A tryptophan lay on a strand of the target, the ribonuclease P protein component from Chloroflexota, offering the broad, flat face of its indole ring. Around it were a proline, aspartates and glycine-bearing loops. The binder was a nanobody, mutated in successive rounds, with each variant built on the current lead and compared with it. All structures and binding effects described here came from computation, not from experiment.

Target sequence: MSPIRIKKENRLRKTKEFSLVYSKGDSWVNELLVLKAMPNGIQGVTRFGFSVGKRAGNAVVRNTIKRRTREAVRHIPIVDGWDLVFIAKSRANKAKYNQLLSSVHNLLEKASLLNTGTTSQE

Starting nanobody: QVQLVESGGGLVQPGGSLRLSCAASGFTSNIYFMAWFRQAPGKEREGVSWLYLRNGVATYVDSVKDRFTISRHNANNTVYLQMNMLKPEDTAIYYCAAIERGKASFSASDASYWGQGTQVTVSS

Predicted complex (target, then binder):
């Protein structure tokens, strides 16, 4: 399956945008990552930000974790209309790619942000 | 089960104000958004405002931004739409909607439950 391309319009870039998600978004946590998310009101657009805690390592290590987390997000279909920030915890430095992918998927599932197309209701 | 009942519509002059109410009952834990939609004669039903029930974050379409305010009463599942500086183009039937978990595109097709609608007419 081809990864979803994260285009410029799908990226959180401004400090103000990150700050809104941090202050007004909901949070979900697992062993490797924190997800903060809020609705953005922009139909057809979900935007992504990536952050790494300073305790995870030096700038090279932190940029590597950020890149790998972004790559993992590209493989998962996500509903439209949300601003998401993924925050990697220090343990993410030692995670294998498949563990990181599972961690991203787990958070999106907890947050009900997976795009499954059709949902069966009991 | 889930029932939504709108009220507060009416006739108002341009520049005037109205407050719509949506009384909700029978909610399940799967309801994540309350929303207002509207449908003008001969047009498709379109979204107006959304309230994310978990944290109270409100979203608006650009045409009503800074004029309309969606809010929720403290003690119940009543959602309001305060409409100020009304214009003739705001004339429509206004519908309250409830949107379940896993729906986030904010289109009418994402709404699981609808109220009966309340007419808003803005005319001189």
């Amino acid at each position: 399956m081809s990864p979803i391309r994260i285009k410029k319009e799908n990226r959180l870039r401004k400090t103000k945008e990150f700050s809104l998600v941090y202050s007004k978004g909901d949070s979900w946590v697992n062993e490797l990552l924190v997800l903060k998310a809020m609705p953005n009101g922009i139909q057809g657009v979900t935007r992504f930000g990536f952050s790494v805690g300073k305790r995870a390592g030096n700038a090279v290590v932190r940029n590597t974790i950020k890149r790998r987390t972004r790559e993992a997000v590209r493989h998962i279909p996500i509903v439209d209309g949300w601003d998401l920030v993924f925050i990697a915890k220090s343990r993410a430095n030692k995670a294998k790619y498949n563990q990181l992918l599972s961690s991203v998927h787990n958070l999106l599932e907890k947050a009900s942000l997976l795009n499954t197309g059709t949902t069966s209701q009991e | 089960q889930v029932q939504l009942v709108e009220s507060g519509g009416g006739l108002v002059q341009p520049g005037g104000s109205l407050r719509l109410s949506c009384a909700a009952s029978g909610f399940t834990s799967n309801i994540y958004f309350m929303a207002w939609f509207r449908q003008a004669p001969g047009k498709e039903r379109e979204g107006v405002s959304w309230l994310y029930l978990r944290n109270g974050v409100a979203t608006y379409v650009d045409s009503v931004k800074d004029r309309f305010t969606i809010s929720r009463h403290n003690a119940n599942n009543t959602v309001y739409l305060q409409m100020n500086m009304l214009k003739p183009e705001d004339t429509a039937i206004y519908y309250c909607a409830a949107i379940e978990r896993g729906k986030a595109s904010f289109s009418a097709s994402d709404a699981s439950y609808w109220g009966q609608g309340t007419q808003v007419t803005v005319s001189s």

Residues were numbered sequentially along each chain, rather than by an antibody convention. The starting nanobody could not be placed on the target with confidence.

Round 1 put methionine in place of Tyr52, in the nanobody's CDR2 loop, and the variant behaved in prediction as a compromised binder. An aromatic ring and its hydroxyl had given way to a flexible thioether chain. Neither version had a dependable pose, so the loss could not be traced to a contact. The starting design remained the current lead.

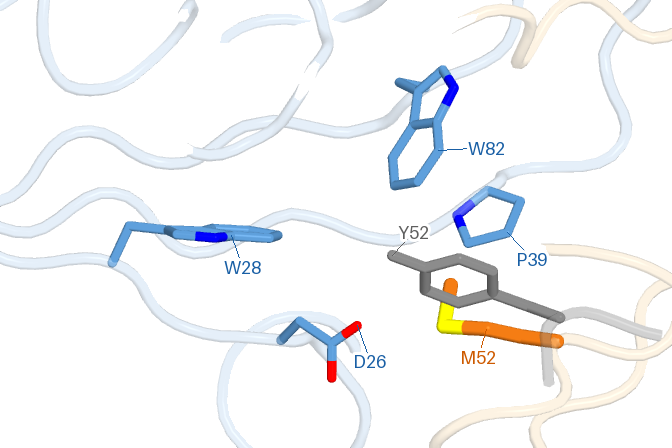
Methionine in place of Tyr52, with the old side chain gray, the new one orange, and target Asp26, Trp28, Pro39 and Trp82 blue. Only one of the repeated predictions is pictured each time, with dashes for its possible hydrogen bonds; a bond that most other predictions lack is treated as absent in the text.

Round 2 combined two CDR3 mutations, aspartate in place of Gly102 and histidine in place of Phe106. In terms of predicted binding, the pair was a step backward. One added charge and restricted the backbone, while the other made a ring smaller and more polar. With the binding mode still unsettled, neither could be singled out.

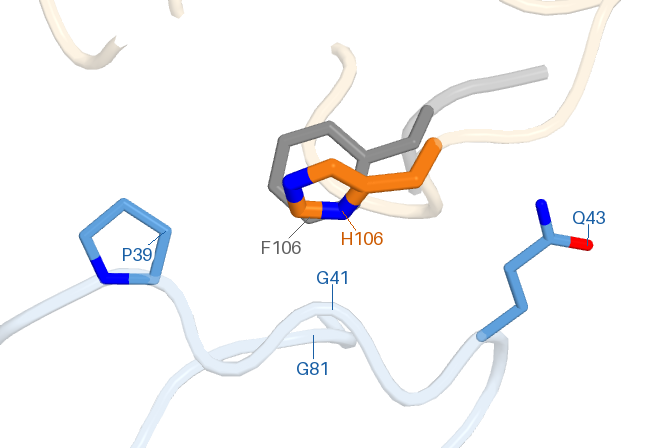
Histidine in place of Phe106, with target Pro39, Gly41, Gln43 and Gly81.

For round 3, valine in place of Arg54 in CDR2, the computed verdict was unfavorable. A long, positively charged side chain had become short and nonpolar. Charge or reach may have mattered, although no reliable structure showed which.

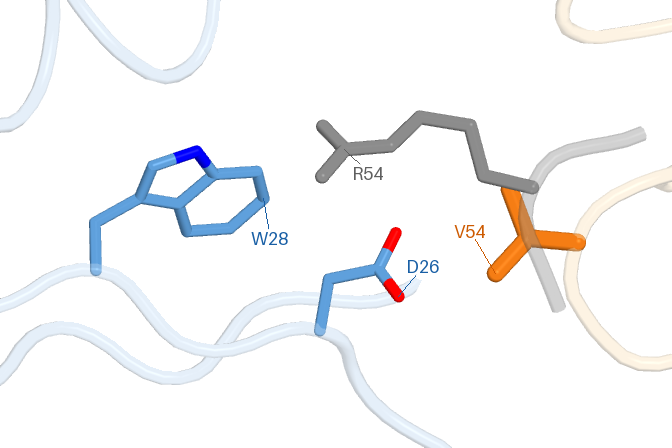
Valine in place of Arg54, with target Asp26 and Trp28.

With leucine in place of Glu100 in round 4, predicted recognition of the target was essentially unchanged. Exchanging this CDR3 acid for a hydrocarbon left the pose as uncertain as before, and the mutation was not carried forward.

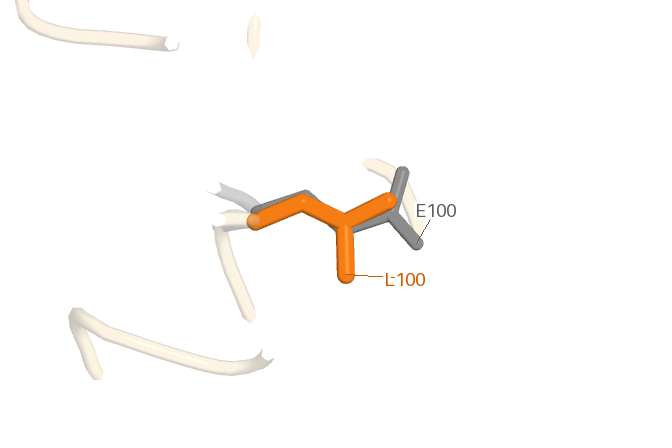
Leucine in place of Glu100, with the old binder laid onto the new pose and no target residue near enough to draw.

Round 5 introduced lysine in place of Tyr52, giving a variant modelled as a weaker binder. Lysine could donate hydrogen bonds, as tyrosine could, but it brought a positive charge and lacked a flat ring. No trustworthy contacts were available to explain the result.

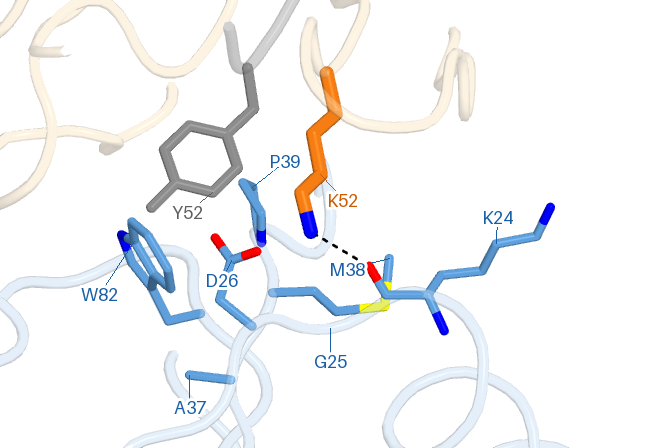
Lysine in place of Tyr52, with target residues including Lys24, Asp26, Pro39 and Trp82.

In round 6, alanine in place of Tyr52 was a step down from the current lead in predicted binding. This mutation removed the phenol and added nothing. Although the pose remained unresolved, the result suggested that the tyrosine itself supplied something useful.

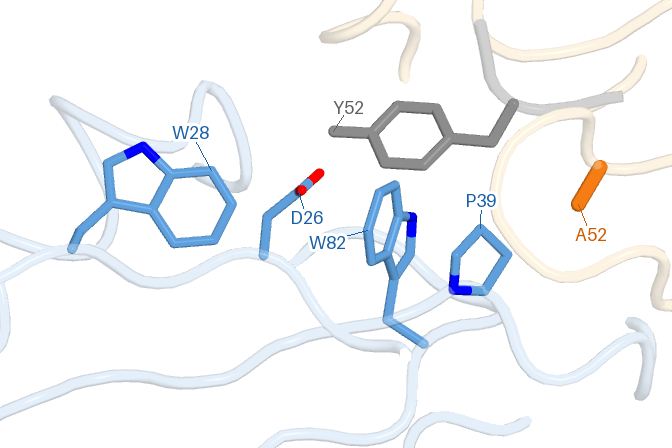
Alanine in place of Tyr52, with target Asp26, Trp28, Pro39 and Trp82.

Round 7 placed tyrosine in place of Arg54, and the computed verdict went against it. Again no orientation was secure. Since a large neutral residue and a small one had both fallen short, bulk alone seemed unlikely to be what arginine contributed.

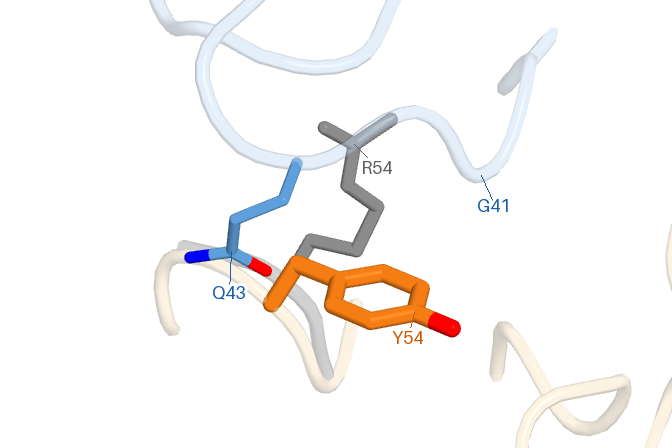
Tyrosine in place of Arg54, with the old binder laid onto the new pose beside target Gly41 and Gln43.

With threonine in place of Tyr52 in round 8, modelled recognition was poorer. Threonine retained a hydroxyl but held it close to the backbone. A hydroxyl without the ring and its reach was apparently insufficient, an inference that rested on chemistry because the complex remained ill defined.

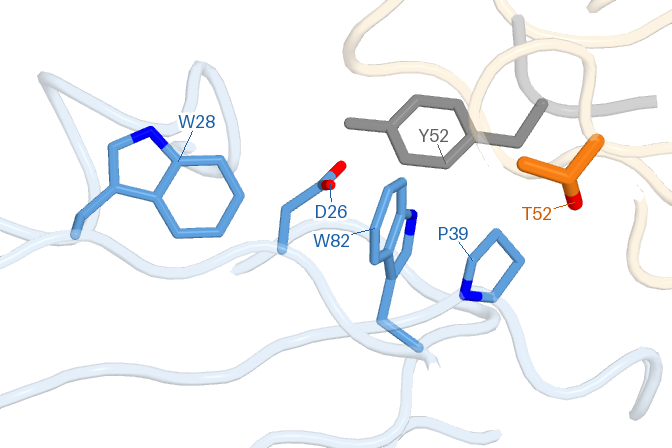
Threonine in place of Tyr52, with target Asp26, Trp28, Pro39 and Trp82.

The round 9 variant carried asparagine in place of Tyr52 and glycine in place of Asn55, and it was predicted to be an impaired binder. CDR2 lost its ring at one position and probably became more flexible at the other. No credible pose separated these effects, and the starting design was still the current lead.

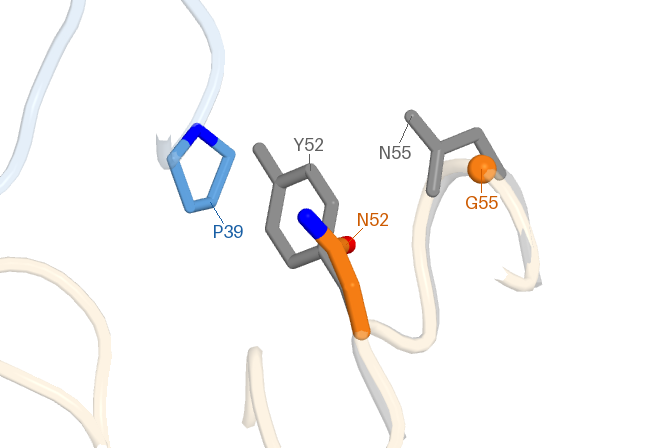
Asparagine in place of Tyr52 and glycine in place of Asn55, with the old binder laid onto the new pose beside target Pro39.

Round 10 brought asparagine in place of Ala104 and valine in place of Ser105, both in CDR3. In terms of predicted binding, this was a large improvement, and the nanobody now took up a well-defined position. Its Tyr52 hydrogen-bonded to target Asp26 and packed against that residue, Pro39 and Trp82. Its Phe106 rested on the target loops at Gly41 to Gln43 and at Asp80 and Gly81.

The new residues' own contacts did little to explain the gain. Asn104 only grazed target Asp80, and Val105 held no persistent contact. They may have favored a CDR3 shape that let other residues engage, but neither was tested alone. Both were carried forward in the new current lead.

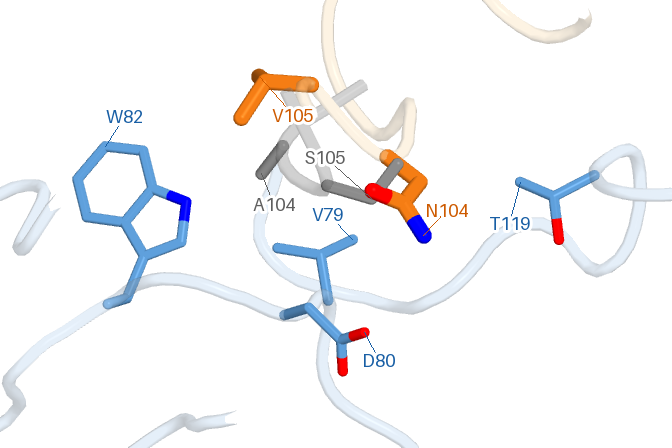
Asparagine in place of Ala104 and valine in place of Ser105, with target Val79, Asp80, Trp82 and Thr119.

For round 11, isoleucine in place of Phe106 and glutamate in place of Ser109, the computed verdict was strongly unfavorable. Isoleucine kept contact with target Gly41 and Ile42 and reached Gly44, but gave up Gln43, Asp80 and Gly81. A branched side chain seemed less able than a flat ring to span both loops. Glu109 merely brushed target Thr119, where serine had made no lasting contact, though its charge could also have contributed. New hydrogen bonds from binder Gly102 and Asn104 to the target backbone did not compensate.

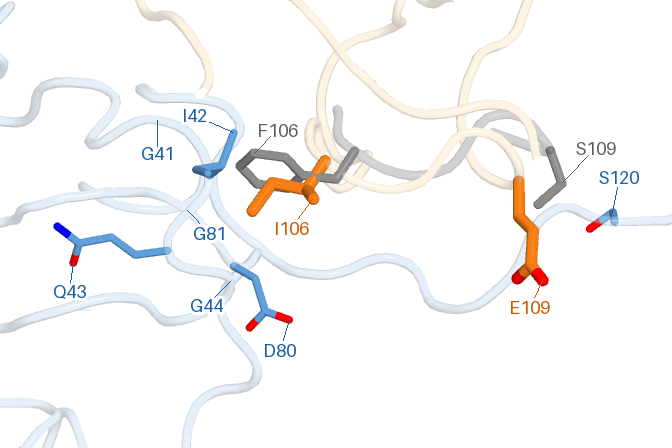
Isoleucine in place of Phe106 and glutamate in place of Ser109, with target Gly41 to Gly44, Asp80, Gly81 and Ser120.

With tyrosine in place of Arg101 and glycine in place of Phe106 in round 12, predicted recognition was poorer. Tyr101 still lay against target Ser112 but lacked the hydrogen bond that arginine had made to it. Gly106 replaced the ring's packing with backbone hydrogen bonds to target Gln43 and Asp80.

Other contacts shifted too. Binder Tyr32, Trp50 and Gly102 picked up target Trp82, Gly41 and Thr116, respectively, while binder Tyr52 lost target Asp26 and binder Asn55 lost the backbone of target Lys24. Changes in CDR3 thus appeared to have loosened the hold of CDR2, and the pair was dropped.

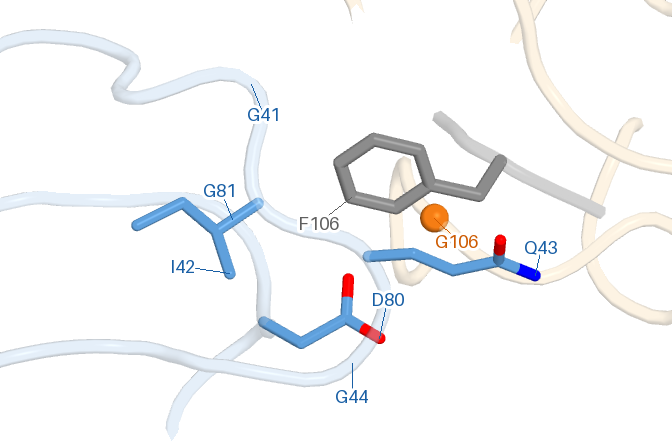
Glycine in place of Phe106, with target Gly41 to Gly44, Asp80 and Gly81.

Round 13 combined leucine in place of Tyr52 with threonine in place of Phe106, and the variant behaved in prediction as a severely compromised binder. In the current lead, the first ring had covered target Asp26, Pro39 and Trp82, and the second had bridged the loops around target Gly41 and Gly81. Without them no reliable pose survived, plausibly because two anchors had been removed at once.

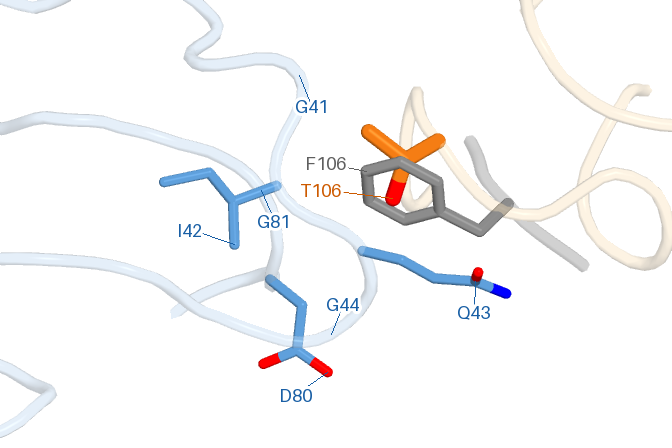
Threonine in place of Phe106, with target Gly41 to Gly44, Asp80 and Gly81.

In round 14, asparagine in place of Gly102 was an improvement in predicted binding. Glycine had only skimmed target Val79, Ser112, Leu114 and Thr116. Asparagine packed against target Ser112, paired with it through a backbone-to-backbone hydrogen bond, and bonded to the backbones of target Leu113 and Leu114. A neutral amide, able both to donate and to accept hydrogen bonds, seemed well suited to this loop's exposed peptide groups.

Elsewhere, binder Tyr32 gained packing on target Trp82 and a bond to the backbone of target Ala111, and binder Val57 met target Lys24. Some packing by binder Thr59 and Phe106 was lost. Asn102 joined Asn104 and Val105 in the current lead.

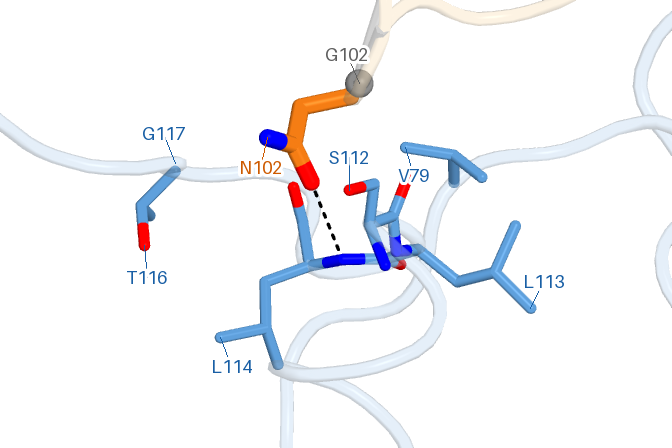
Asparagine in place of Gly102, with target Val79, Ser112, Leu113, Leu114 and Thr116.

For round 15, tyrosine in place of Phe106, the computed verdict was favorable. Phenylalanine had been lying against target Pro39, Asn40, Gly41, Gln43 and Gly81. Tyrosine packed along Gly41, Ile42, Gln43 and Gly81 and added hydrogen bonds to the backbones of target Asn40 and Gly41. Binder Thr59 also recovered its contact with target Pro39. The likely advantage was that the ring still spanned both loops while its new hydroxyl engaged nearby peptide groups. Tyr106 was kept in the current lead.

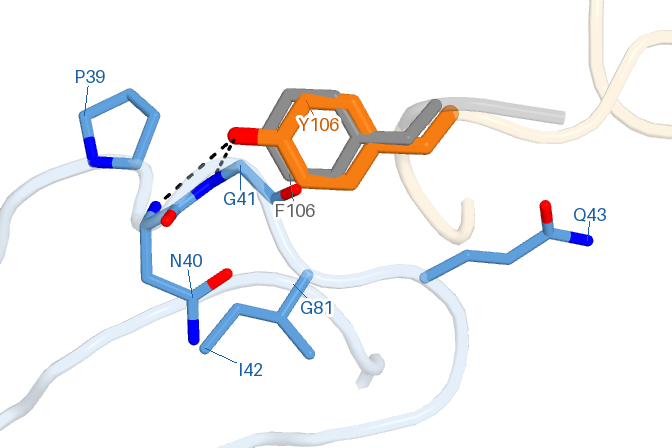
Tyrosine in place of Phe106, with target Pro39 to Gln43 and Gly81.

With glutamine in place of both Arg54 and Asn55 in round 16, modelled recognition was far poorer. Arg54 had formed a salt bridge with target Asp26, which Gln54 scarcely reached. Asn55 had bonded to the backbone of target Lys24, whereas Gln55 turned to Asp26, packing against it and forming a hydrogen bond. Binder Tyr52 lost its own packing on that aspartate, and the backbone of binder Asn102 gained a bond to target Thr116. A neutral hydrogen bond was probably a poor substitute for the charge pair. That reading agreed with the earlier losses at Arg54, although the mutation at position 55 could have shared the blame.

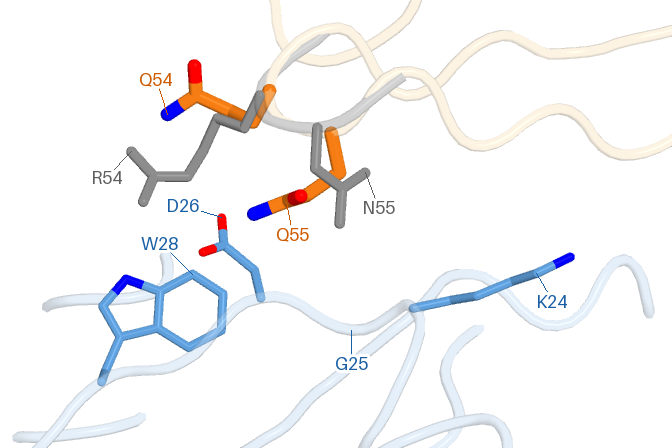
Glutamine in place of both Arg54 and Asn55, with target Lys24, Gly25, Asp26 and Trp28.

Round 17 introduced asparagine in place of Tyr52 and threonine in place of Lys103, yielding a variant predicted to be a much weaker binder. It could no longer be positioned with any assurance. Lys103 had made only glancing contact with target Val79 and Thr118, while Tyr52 had bonded to target Asp26 and lain on Pro39 and Trp82. Loss of the tyrosine was therefore the likelier cause, though a role for the lysine was not excluded.

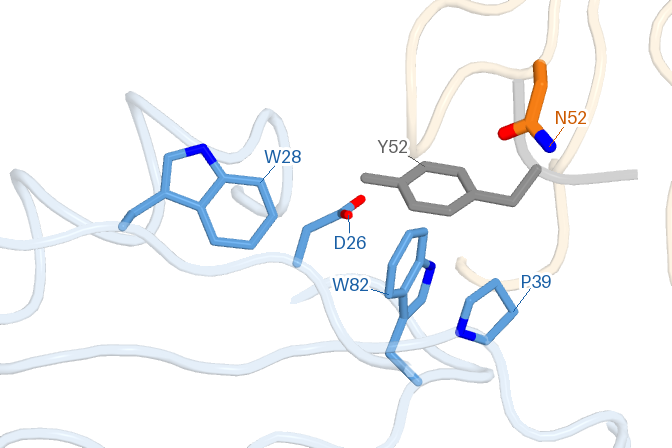
Asparagine in place of Tyr52, with target Asp26, Trp28, Pro39 and Trp82.

In round 18, tryptophan in place of Val105 was neither a gain nor a loss in predicted binding. By this stage valine packed against target Trp82 and shared a backbone hydrogen bond with target Asp80. Tryptophan spread over target Pro39, Asn40, Gly81 and Trp82 and bonded to the backbone of Gly81 instead. Binder Tyr106 gained packing, and binder Asn102 exchanged a bond to the backbone of target Leu113 for one to Ser112. Meanwhile, binder Tyr32 lost target Trp82 and binder Thr59 lost target Gly41. The larger ring seemed to win its contacts at its neighbors' expense, and valine was retained.

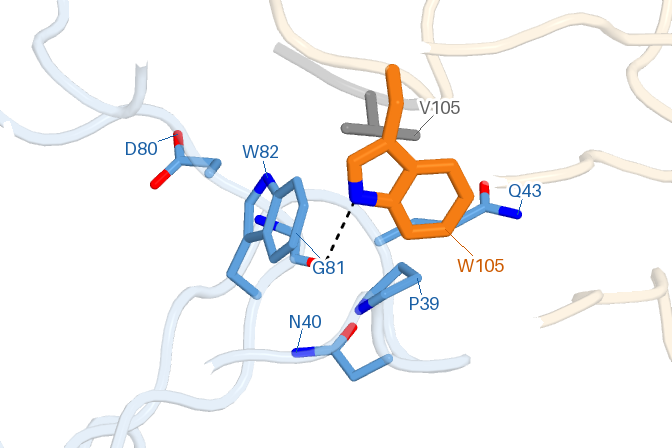
Tryptophan in place of Val105, with target Pro39, Asn40, Gln43, Asp80, Gly81 and Trp82.

The best design overall was the one from round 15, which differed from the start by Asn102, Asn104, Val105 and Tyr106, all in CDR3. It was predicted to bind far better than the starting nanobody, through a confidently modelled interface.

Final nanobody: QVQLVESGGGLVQPGGSLRLSCAASGFTSNIYFMAWFRQAPGKEREGVSWLYLRNGVATYVDSVKDRFTISRHNANNTVYLQMNMLKPEDTAIYYCAAIERNKNVYSASDASYWGQGTQVTVSS

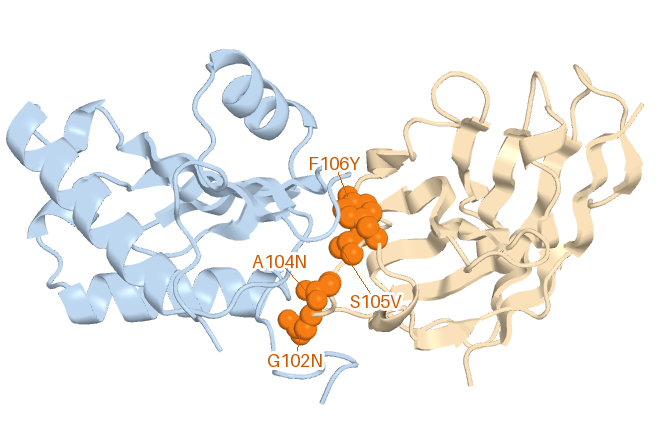
The whole final complex, with the target pale blue, the binder pale orange and the side chains that differ from the start as orange spheres.

Taken together, the predictions favored a binder that covered target Trp82 and Pro39 with aromatic and nonpolar side chains and hydrogen-bonded to the surrounding backbone. Binder Tyr32, Phe33, Tyr52 and Val105 shared the tryptophan, while Phe33, Tyr52, Val57 and Thr59 covered the proline. In CDR2, target Asp26 was best served by tyrosine at binder position 52 and positively charged arginine at 54, with binder Asn55 holding the backbone of target Lys24.

In CDR3, the predictions favored asparagine at 102 for the target backbone from Ser112 to Leu114, beside the bond from binder Arg101 to target Ser112. They also favored asparagine and valine together at 104 and 105, next to target Asp80, and a hydroxyl-bearing ring at 106 for the loop from target Asn40 to Gln43. The changes to avoid were replacements of binder Tyr52 or Arg54, all of which lowered predicted binding. Every variant lacking phenylalanine or tyrosine at 106 also fared worse, although each carried a second mutation. Extra bulk at 105 broadened that residue's contacts without any predicted benefit.